# Editing a nanobody against a CRM domain-containing protein

The target was a CRM domain-containing protein from an Opitutae bacterium.

Target sequence: MSYTLTGKDRGRLKSLAKTRPVDLKVGKKGITDNLLSEIRRLIENEPLLKLRLSPDKSLRLEQISELEGKLPVSLIAMVGKTASFLKLDP

Starting nanobody, numbered sequentially along the chain: QVQLVESGGGLVQAGGSLRLSCAASGSIDDIAVMGWYRQAPGKERELVAAINLLTGNPYYADSVKGRFTISRDNAKNTVYLQMNSLKPEDTAVYYCAATYAADFATYWGQGTQVTVSS

Predicted complex (target, then binder):
Amino acid sequence: MSYTLTGKDRGRLKSLAKTRPVDLKVGKKGITDNLLSEIRRLIENEPLLKLRLSPDKSLRLEQISELEGKLPVSLIAMVGKTASFLKLDP
Amino acid sequence: QVQLVESGGGLVQAGGSLRLSCAASGSIDDIAVMGWYRQAPGKERELVAAINLLTGNPYYADSVKGRFTISRDNAKNTVYLQMNSLKPEDTAVYYCAATYAADFATYWGQGTQVTVSS
């Protein structure tokens, strides 16, 4: 399935996510209640969230699944151990 | 522009089940998320469930966790909302929604009425 509009719009979003500074780093304790509270505060008025996740790929994927299940956010890009999420429209 | 067509709404007794369907057509290539919102009379619209089309990971509002299941047909551009153990407070117009990653815009279907009688 090719793009109906252009790949330009999707490329622009990925470029913005790539250059955005990391908002929070997930530490050795993982996805804690304190981290979730901070994320909810950050996405209150921001459409994008960029997190640094585990250096371990398997754990990183589990962290992404947990975040998407617990927060109204959806993964749109990964670069190395950083992941960018889009806030779902309330 | 995407077109979203909902179906499956209706009248059901408390404790019953319904399955909503949403078929997407048109400009579907860059849809990142599909999901369901609902609005009851006199209340604000609320997100019920969503599924990330890239990861397959679902999100559920607390009020529906364990009772509702969102899924998609990989062969079709269709998402489903299976609603079990329905309560009168689930009564609302349910809207299918699609969110594009490029501009964060959410596009809506016309809605389908779900009525749960006590």
């Amino acid at each position: 399935m090719s793009y109906t509009l252009t790949g330009k719009d999707r490329g622009r979003l990925k470029s913005l996510a790539k250059t955005r500074p990391v908002d929070l780093k997930v530490g050795k304790k993982g996805i804690t209640d304190n981290l979730l509270s901070e994320i909810r505060r950050l996405i209150e008025n921001e459409p994008l969230l960029k997190l640094r996740l585990s250096p371990d790929k398997s754990l990183r994927l589990e962290q992404i699944s947990e975040l998407e299940g617990k927060l109204p956010v959806s993964l749109i890009a990964m670069v190395g151990k950083t992941a960018s999420f889009l806030k779902l429209d309330p | 522009q995407v077109q979203l067509v909902e179906s499956g709404g209706g009248l059901v007794q408390a404790g019953g089940s319904l399955r909503l369907s949403c078929a997407a057509s048109g400009s579907i290539d860059d849809i990142a998320v599909m999901g369901w919102y609902r609005q009851a009379p006199g209340k604000e619209r609320e997100l019920v469930a969503a599924i990330n089309l890239l990861t397959g990971n679902p999100y559920y509002a607390d009020s529906v966790k364990g009772r509702f299941t969102i899924s998609r047909d990989n062969a079709k551009n269709t998402v489903y909302l299976q609603m079990n153990s329905l309560k009168p407070e689930d009564t609302a117009v349910y809207y299918c929604a699609a969110t594009y990653a490029a501009d964060f815009a959410t596009y809506w279907g016309q809605g389908t009425q779900v009525t749960v009688s006590s």

All structures and binding effects described here were computed, not measured.

## A102->S

A102->S was a probable improvement in binding to the target. In the starting design, A102 of the binder's CDR3 only grazed target D9 and R12. With serine there, the binder moved somewhat, and the backbone of residue 102 formed a hydrogen bond to target K14. Binder D103 and A105 also came to rest against target R10.

Because the new bond used the backbone, the benefit may have come from how the loop sat more than from the serine hydroxyl. This variant became the current lead.

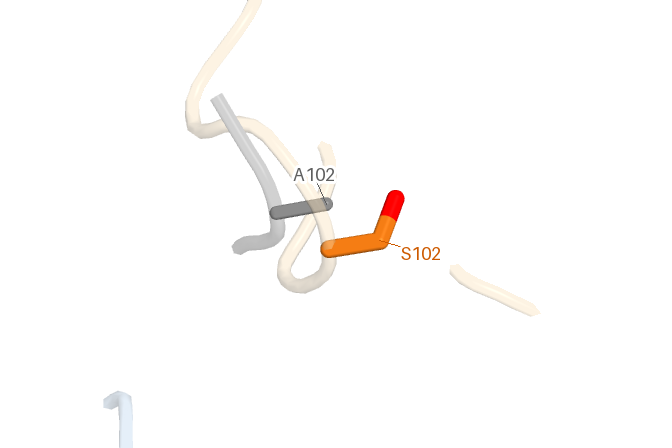
A102->S, with the earlier binder superimposed on the new model and no target residue near enough to draw; close-ups show the old side chain in gray, the new one in orange and target residues in blue. Throughout, dashed lines are the polar contacts of just the one model drawn; the text follows the consensus of the predictions, so the two can differ.

## N52->V

With N52->V, binding was expected to decrease relative to the current lead. N52, in CDR2, had lain against target E68 and made hydrogen bonds to that residue and to the backbone of L75. Valine kept neither bond and leaned on target S74 instead, with the binder in a different orientation.

An asparagine amide can both donate and accept hydrogen bonds, whereas a valine side chain can do neither. That loss probably deprived CDR2 of a link between a target helix and strand. The edit was dropped.

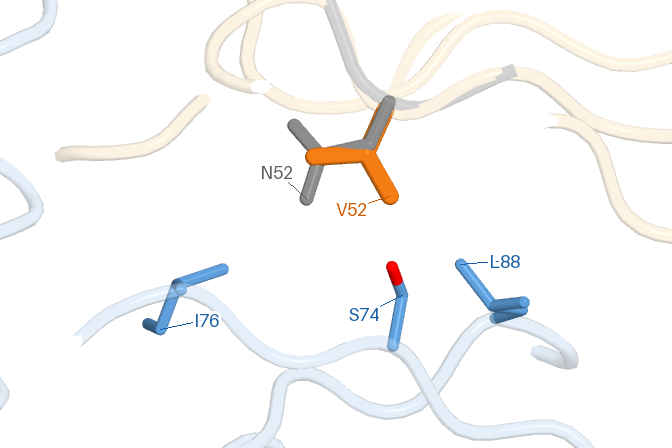
N52->V beside target S74, I76 and L88, with the earlier binder superimposed on the new model.

## Y59->L

The Y59->L variant's affinity was estimated to be far lower than that of the current lead. Y59, in CDR2, had rested against target K70, L71 and P72, where a helix gives way to a loop. The leucine variant could not be placed reliably on the target, so its contacts could not be read.

A broad aromatic ring suits a proline and the aliphatic stretch of a lysine, and the shorter, branched leucine may have been unable to cover that surface. Y59 was kept.

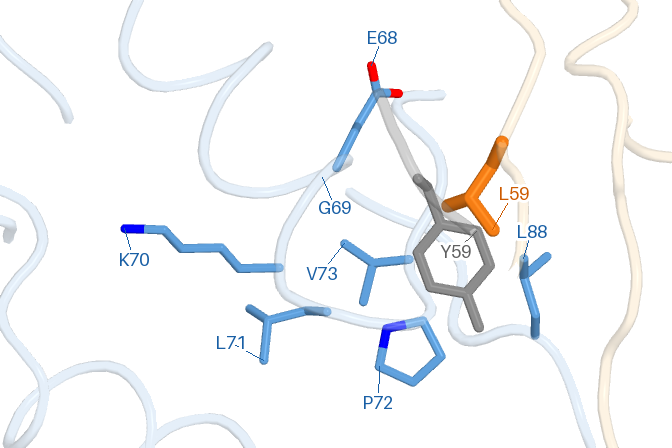
Y59->L with target E68, G69, K70, L71, P72, V73 and L88.

## A32->I

For A32->I, predicted binding got better. A32, in CDR1, had made no consistent contact with the target, whereas isoleucine reached target L5. The binder settled into an adjusted position, bringing its L54 against L5 as well and its N52 against target S74.

There were apparent costs. Binder D103 and A105 left target R10, binder F104 left target K14, and binder D30 ended up near the like charge of target D9. The added hydrophobic contact plausibly outweighed these. The variant, carrying both S102 and I32, became the current lead.

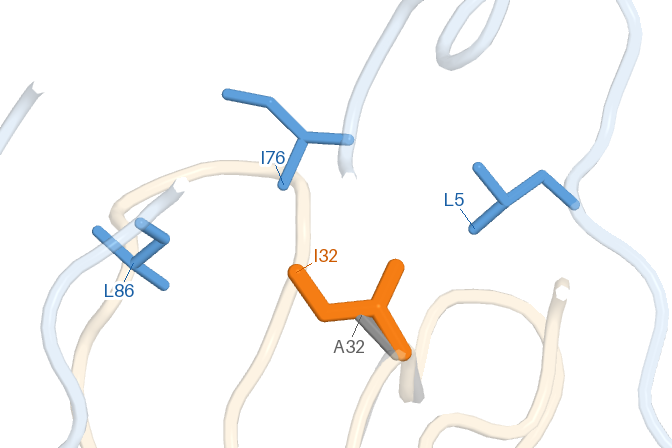
A32->I near target L5, I76 and L86, with the earlier binder superimposed on the new model.

## N57->S

N57->S was a probable impairment, and a large one. N57, in CDR2, had sat against the target helix at S65 and E68 and hydrogen-bonded to E68. Serine hardly reached E68, and binder N52 also lost its bond to that glutamate, gaining one to target S74.

The change extended into the framework. Binder Y37 left target D89 and moved its hydrogen bond from the backbone of D89 to that of L88, while binder A50 met L88. Serine is polar but was probably too short to replace the amide. The edit was not retained.

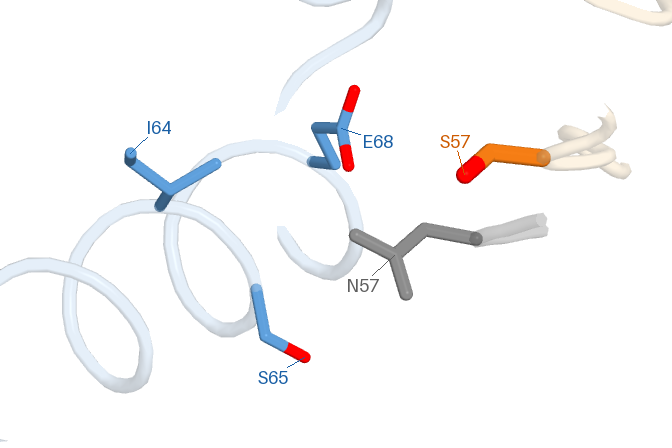
N57->S with target I64, S65 and E68.

## D29->Y

With D29->Y, binding was expected to stay about level with the current lead. D29, in CDR1, had only brushed target T4 and L5. Tyrosine lay against target Y3, but this aromatic contact brought no clear gain, perhaps because it was at the edge of the interface, on the target's N-terminal loop. The current lead kept D29.

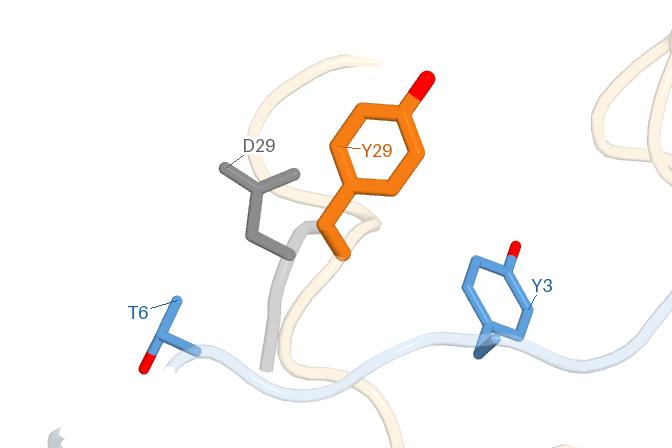
D29->Y with target Y3 and T6.

## T55->L

The T55->L variant's affinity was estimated to be much lower than that of the current lead. T55, in CDR2, had combined a hydrogen bond to target E68 with contact against target L75. Leucine preserved the L75 contact but had no hydroxyl to offer the glutamate.

As with N57->S, binder N52 traded its bond to E68 for one to target S74, Y37 moved from target D89 to the L88 backbone, and A50 met L88. This suggested that the bonds around E68 depended on one another. T55 stayed.

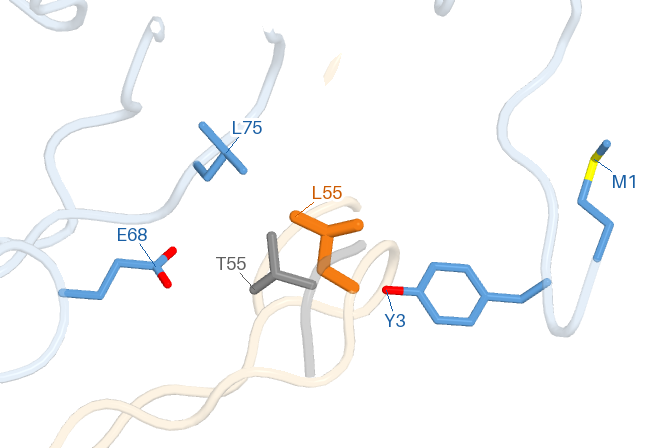
T55->L with target M1, Y3, E68 and L75.

## N57->P

For N57->P, predicted binding got far worse. Proline made only marginal contact with target E68, losing the asparagine's hydrogen bond and its fit against S65. Binder N52 again let go of E68, Y37 switched its bond from the target's D89 backbone to that of L88, and binder L47 lost its contact with L88.

New contacts from binder I32 and V33 to target L86 did not compensate. Proline restricts the backbone, but given the similar result with serine, the missing amide was the simpler explanation. The edit was discarded.

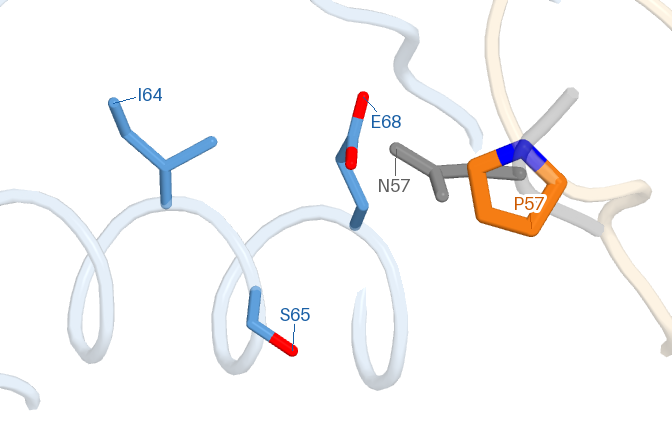
N57->P with target I64, S65 and E68.

## F104->Q

F104->Q was a probable impairment. F104, in CDR3, had nestled among target L13, L48, I76 and L86, a hydrophobic patch formed by a helix and neighbouring strands. Glutamine retained only the contact with L86. The backbone hydrogen bonds that binder A101 and S102 made to target R12 in the current lead also disappeared.

A flexible polar side chain is a poor match for leucine and isoleucine, and the ring had probably both filled the patch and steadied the loop. F104 was kept.

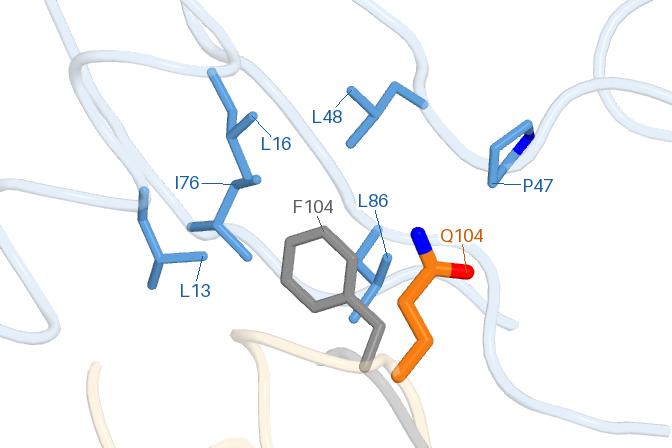
F104->Q with target L13, L16, P47, L48, I76 and L86.

## S102->E

With S102->E, binding was expected to decrease sharply relative to the current lead. Glutamate preserved the serine's backbone hydrogen bond to target R12 and added contact with that arginine. Farther away, binder N52 lost its close fit against target E68, Y37 moved from target D89 to the L88 backbone, and binder A50 and Y59 came against L88.

The local contacts did not explain so large a drop. Repulsion from nearby target D9 was possible, though not demonstrated. S102 remained.

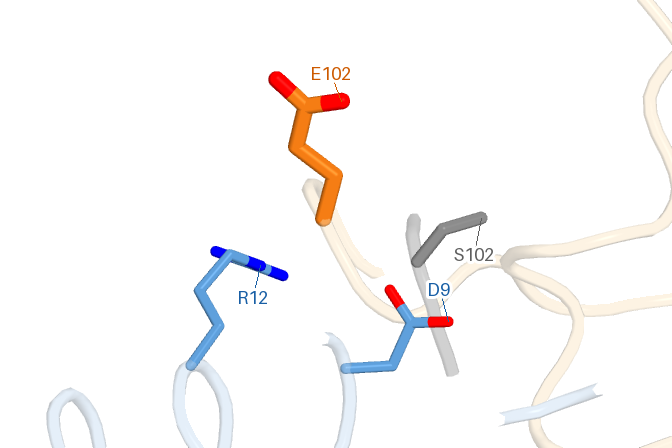
S102->E with target D9 and R12.

## N57->M

The N57->M variant's affinity was estimated to be far below that of the current lead. Methionine scarcely touched target E68 and did not reproduce the asparagine's contact with S65. Once more, binder N52 lost its bond to E68 and Y37 exchanged target D89 for the L88 backbone. Binder I32 gained contact with target I76, and A50 with L88.

Short, cyclic and long replacements had all fared alike, pointing to a need for a hydrogen-bond donor with the right reach. N57 stayed.

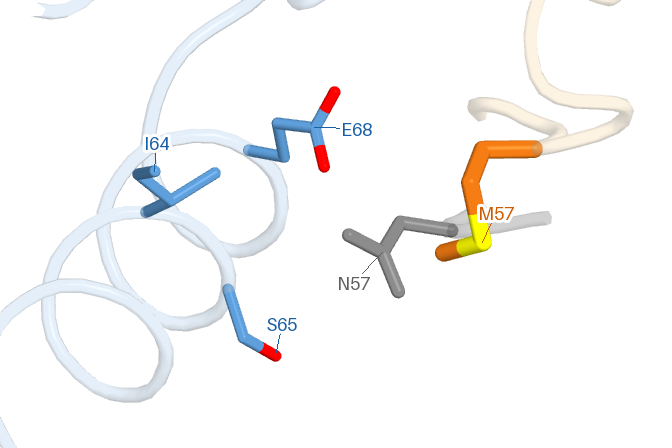
N57->M with target I64, S65 and E68.

## D30->S

For D30->S, predicted binding got better. D30, in CDR1, had sat close to target D9, placing negative charges side by side. Serine removed the binder's charge and formed a hydrogen bond to D9, probably turning a repulsion into an attraction.

Nearby, binder I32 moved from target L5 to I76, remaining in hydrophobic company. The variant became the current lead, adding S30 to I32 and S102.

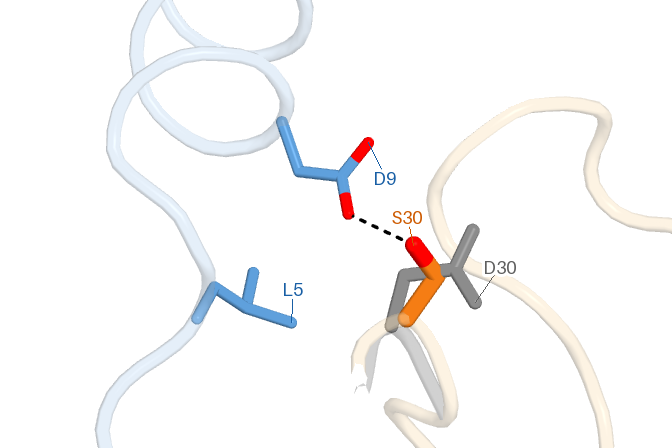
D30->S with target L5 and D9.

## D29->S

D29->S was probably a wash. In the current lead, binder D29 skimmed target Y3, L5, T6 and D9, and serine did much the same while also brushing T4. Unlike its neighbour at position 30, this aspartate had shown no close charge conflict, so there was presumably little to relieve. The edit was not carried forward.

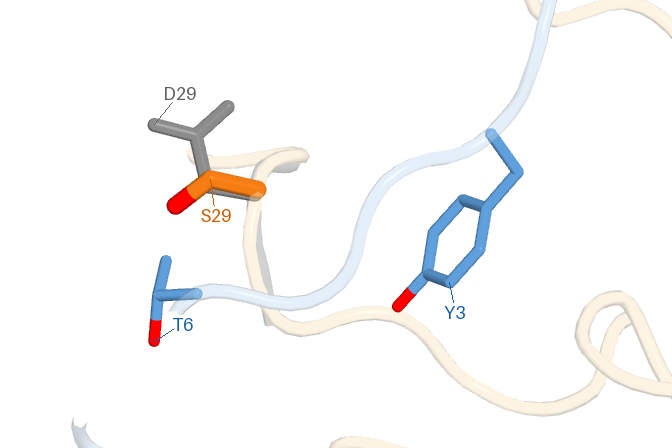
D29->S with target Y3 and T6.

## T55->L with S30 present

With T55->L, now made alongside S30, binding was expected to fall far below that of the current lead. Threonine had hydrogen-bonded to target E68 and lain against both E68 and L75, whereas leucine only grazed L75. Binder N52 lost its bond to E68, and Y37 again left target D89 for the L88 backbone.

Added contacts from binder I32 to target L5 and from A50 to L88 did not make up the difference. The threonine hydroxyl appeared to matter in both backgrounds, and T55 was kept.

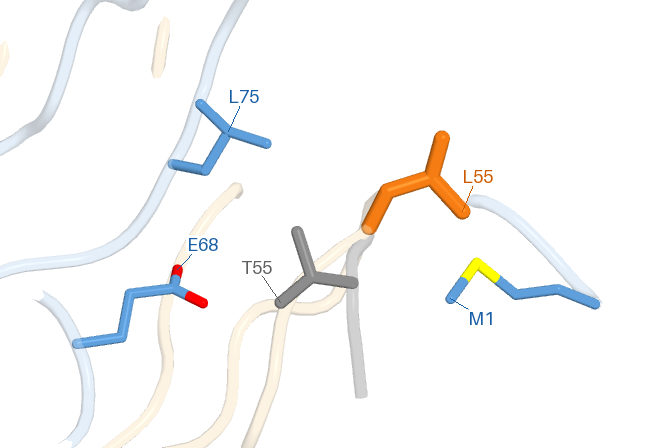
T55->L in the S30 background, with target M1, E68 and L75.

## I28->A

The I28->A variant's affinity was estimated to be close to that of the current lead. I28, in CDR1, had no lasting contact with the target, and alanine came only faintly into contact with target Y3. The larger side chain seemed to contribute little to the interface. The current lead was unchanged.

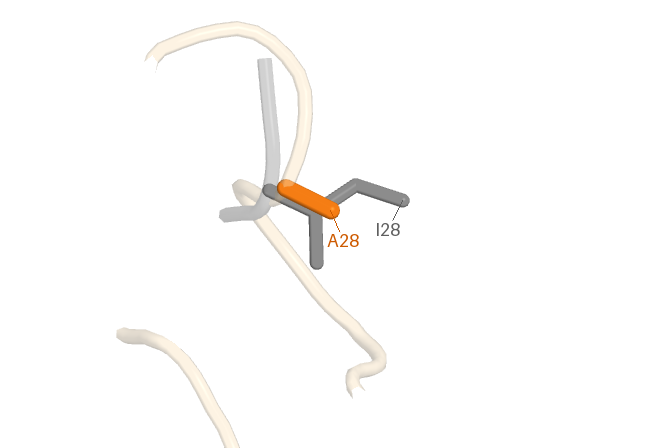
I28->A, with no target residue near enough to draw.

## I32->R

For I32->R, predicted binding got worse. Arginine kept the isoleucine's contact with target I76 and added hydrogen bonds to the backbone of L75 and I76. However, the binder was displaced: S30 lost its bond to target D9, L53 left target Y3, and L54 left target L5. In CDR3, S102 and F104 regained target K14, and D103 regained target R10.

The new bonds apparently did not repay the loss of those N-terminal contacts, or the likely cost of placing a charge beside hydrophobic residues. I32 was retained.

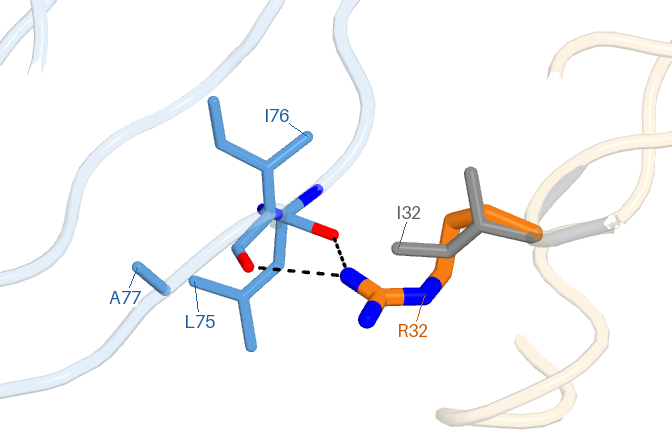
I32->R beside target L75, I76 and A77, with the earlier binder superimposed on the new model.

## The final design

The best design overall carried D30->S + A32->I + A102->S. It was predicted to bind far better than the starting nanobody, and its interface was modelled with confidence.

Final sequence: QVQLVESGGGLVQAGGSLRLSCAASGSIDSIIVMGWYRQAPGKERELVAAINLLTGNPYYADSVKGRFTISRDNAKNTVYLQMNSLKPEDTAVYYCAATYASDFATYWGQGTQVTVSS

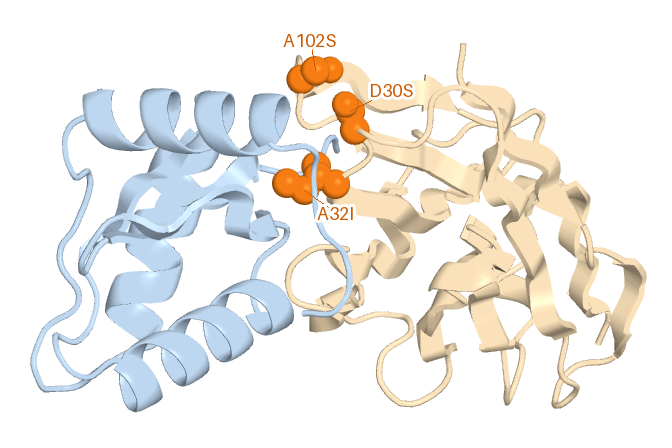
The whole final complex, with the target in pale blue, the binder in pale orange and the side chains that differ from the start as orange spheres.

## What the predictions favored against this target

The predictions favored polar side chains around target E68: asparagines at binder positions 52 and 57 and threonine at 55, each hydrogen-bonded to the glutamate. Every replacement tried there lowered predicted binding. Binder Y37 and T106 bonded to target D89, while V33 and L47 covered L88. These positions were not edited, but the move of Y37 to the L88 backbone repeatedly accompanied large predicted losses.

Aromatic rings were preferred at binder position 59, against target K70, L71 and P72, and at 104, among target L13, L16, L48, I76 and L86. Position 32 favored isoleucine, large enough to reach target L5 or I76 yet uncharged. Position 30 favored a small, neutral hydrogen-bond donor facing target D9, and position 102 favored serine, for less certain reasons. The edits at 28 and 29 made little difference.

The predictions argued against acidic residues at 30 and 102, arginine at 32, giving up either aromatic ring, and trading the hydrogen bonds to target E68 for hydrophobic bulk.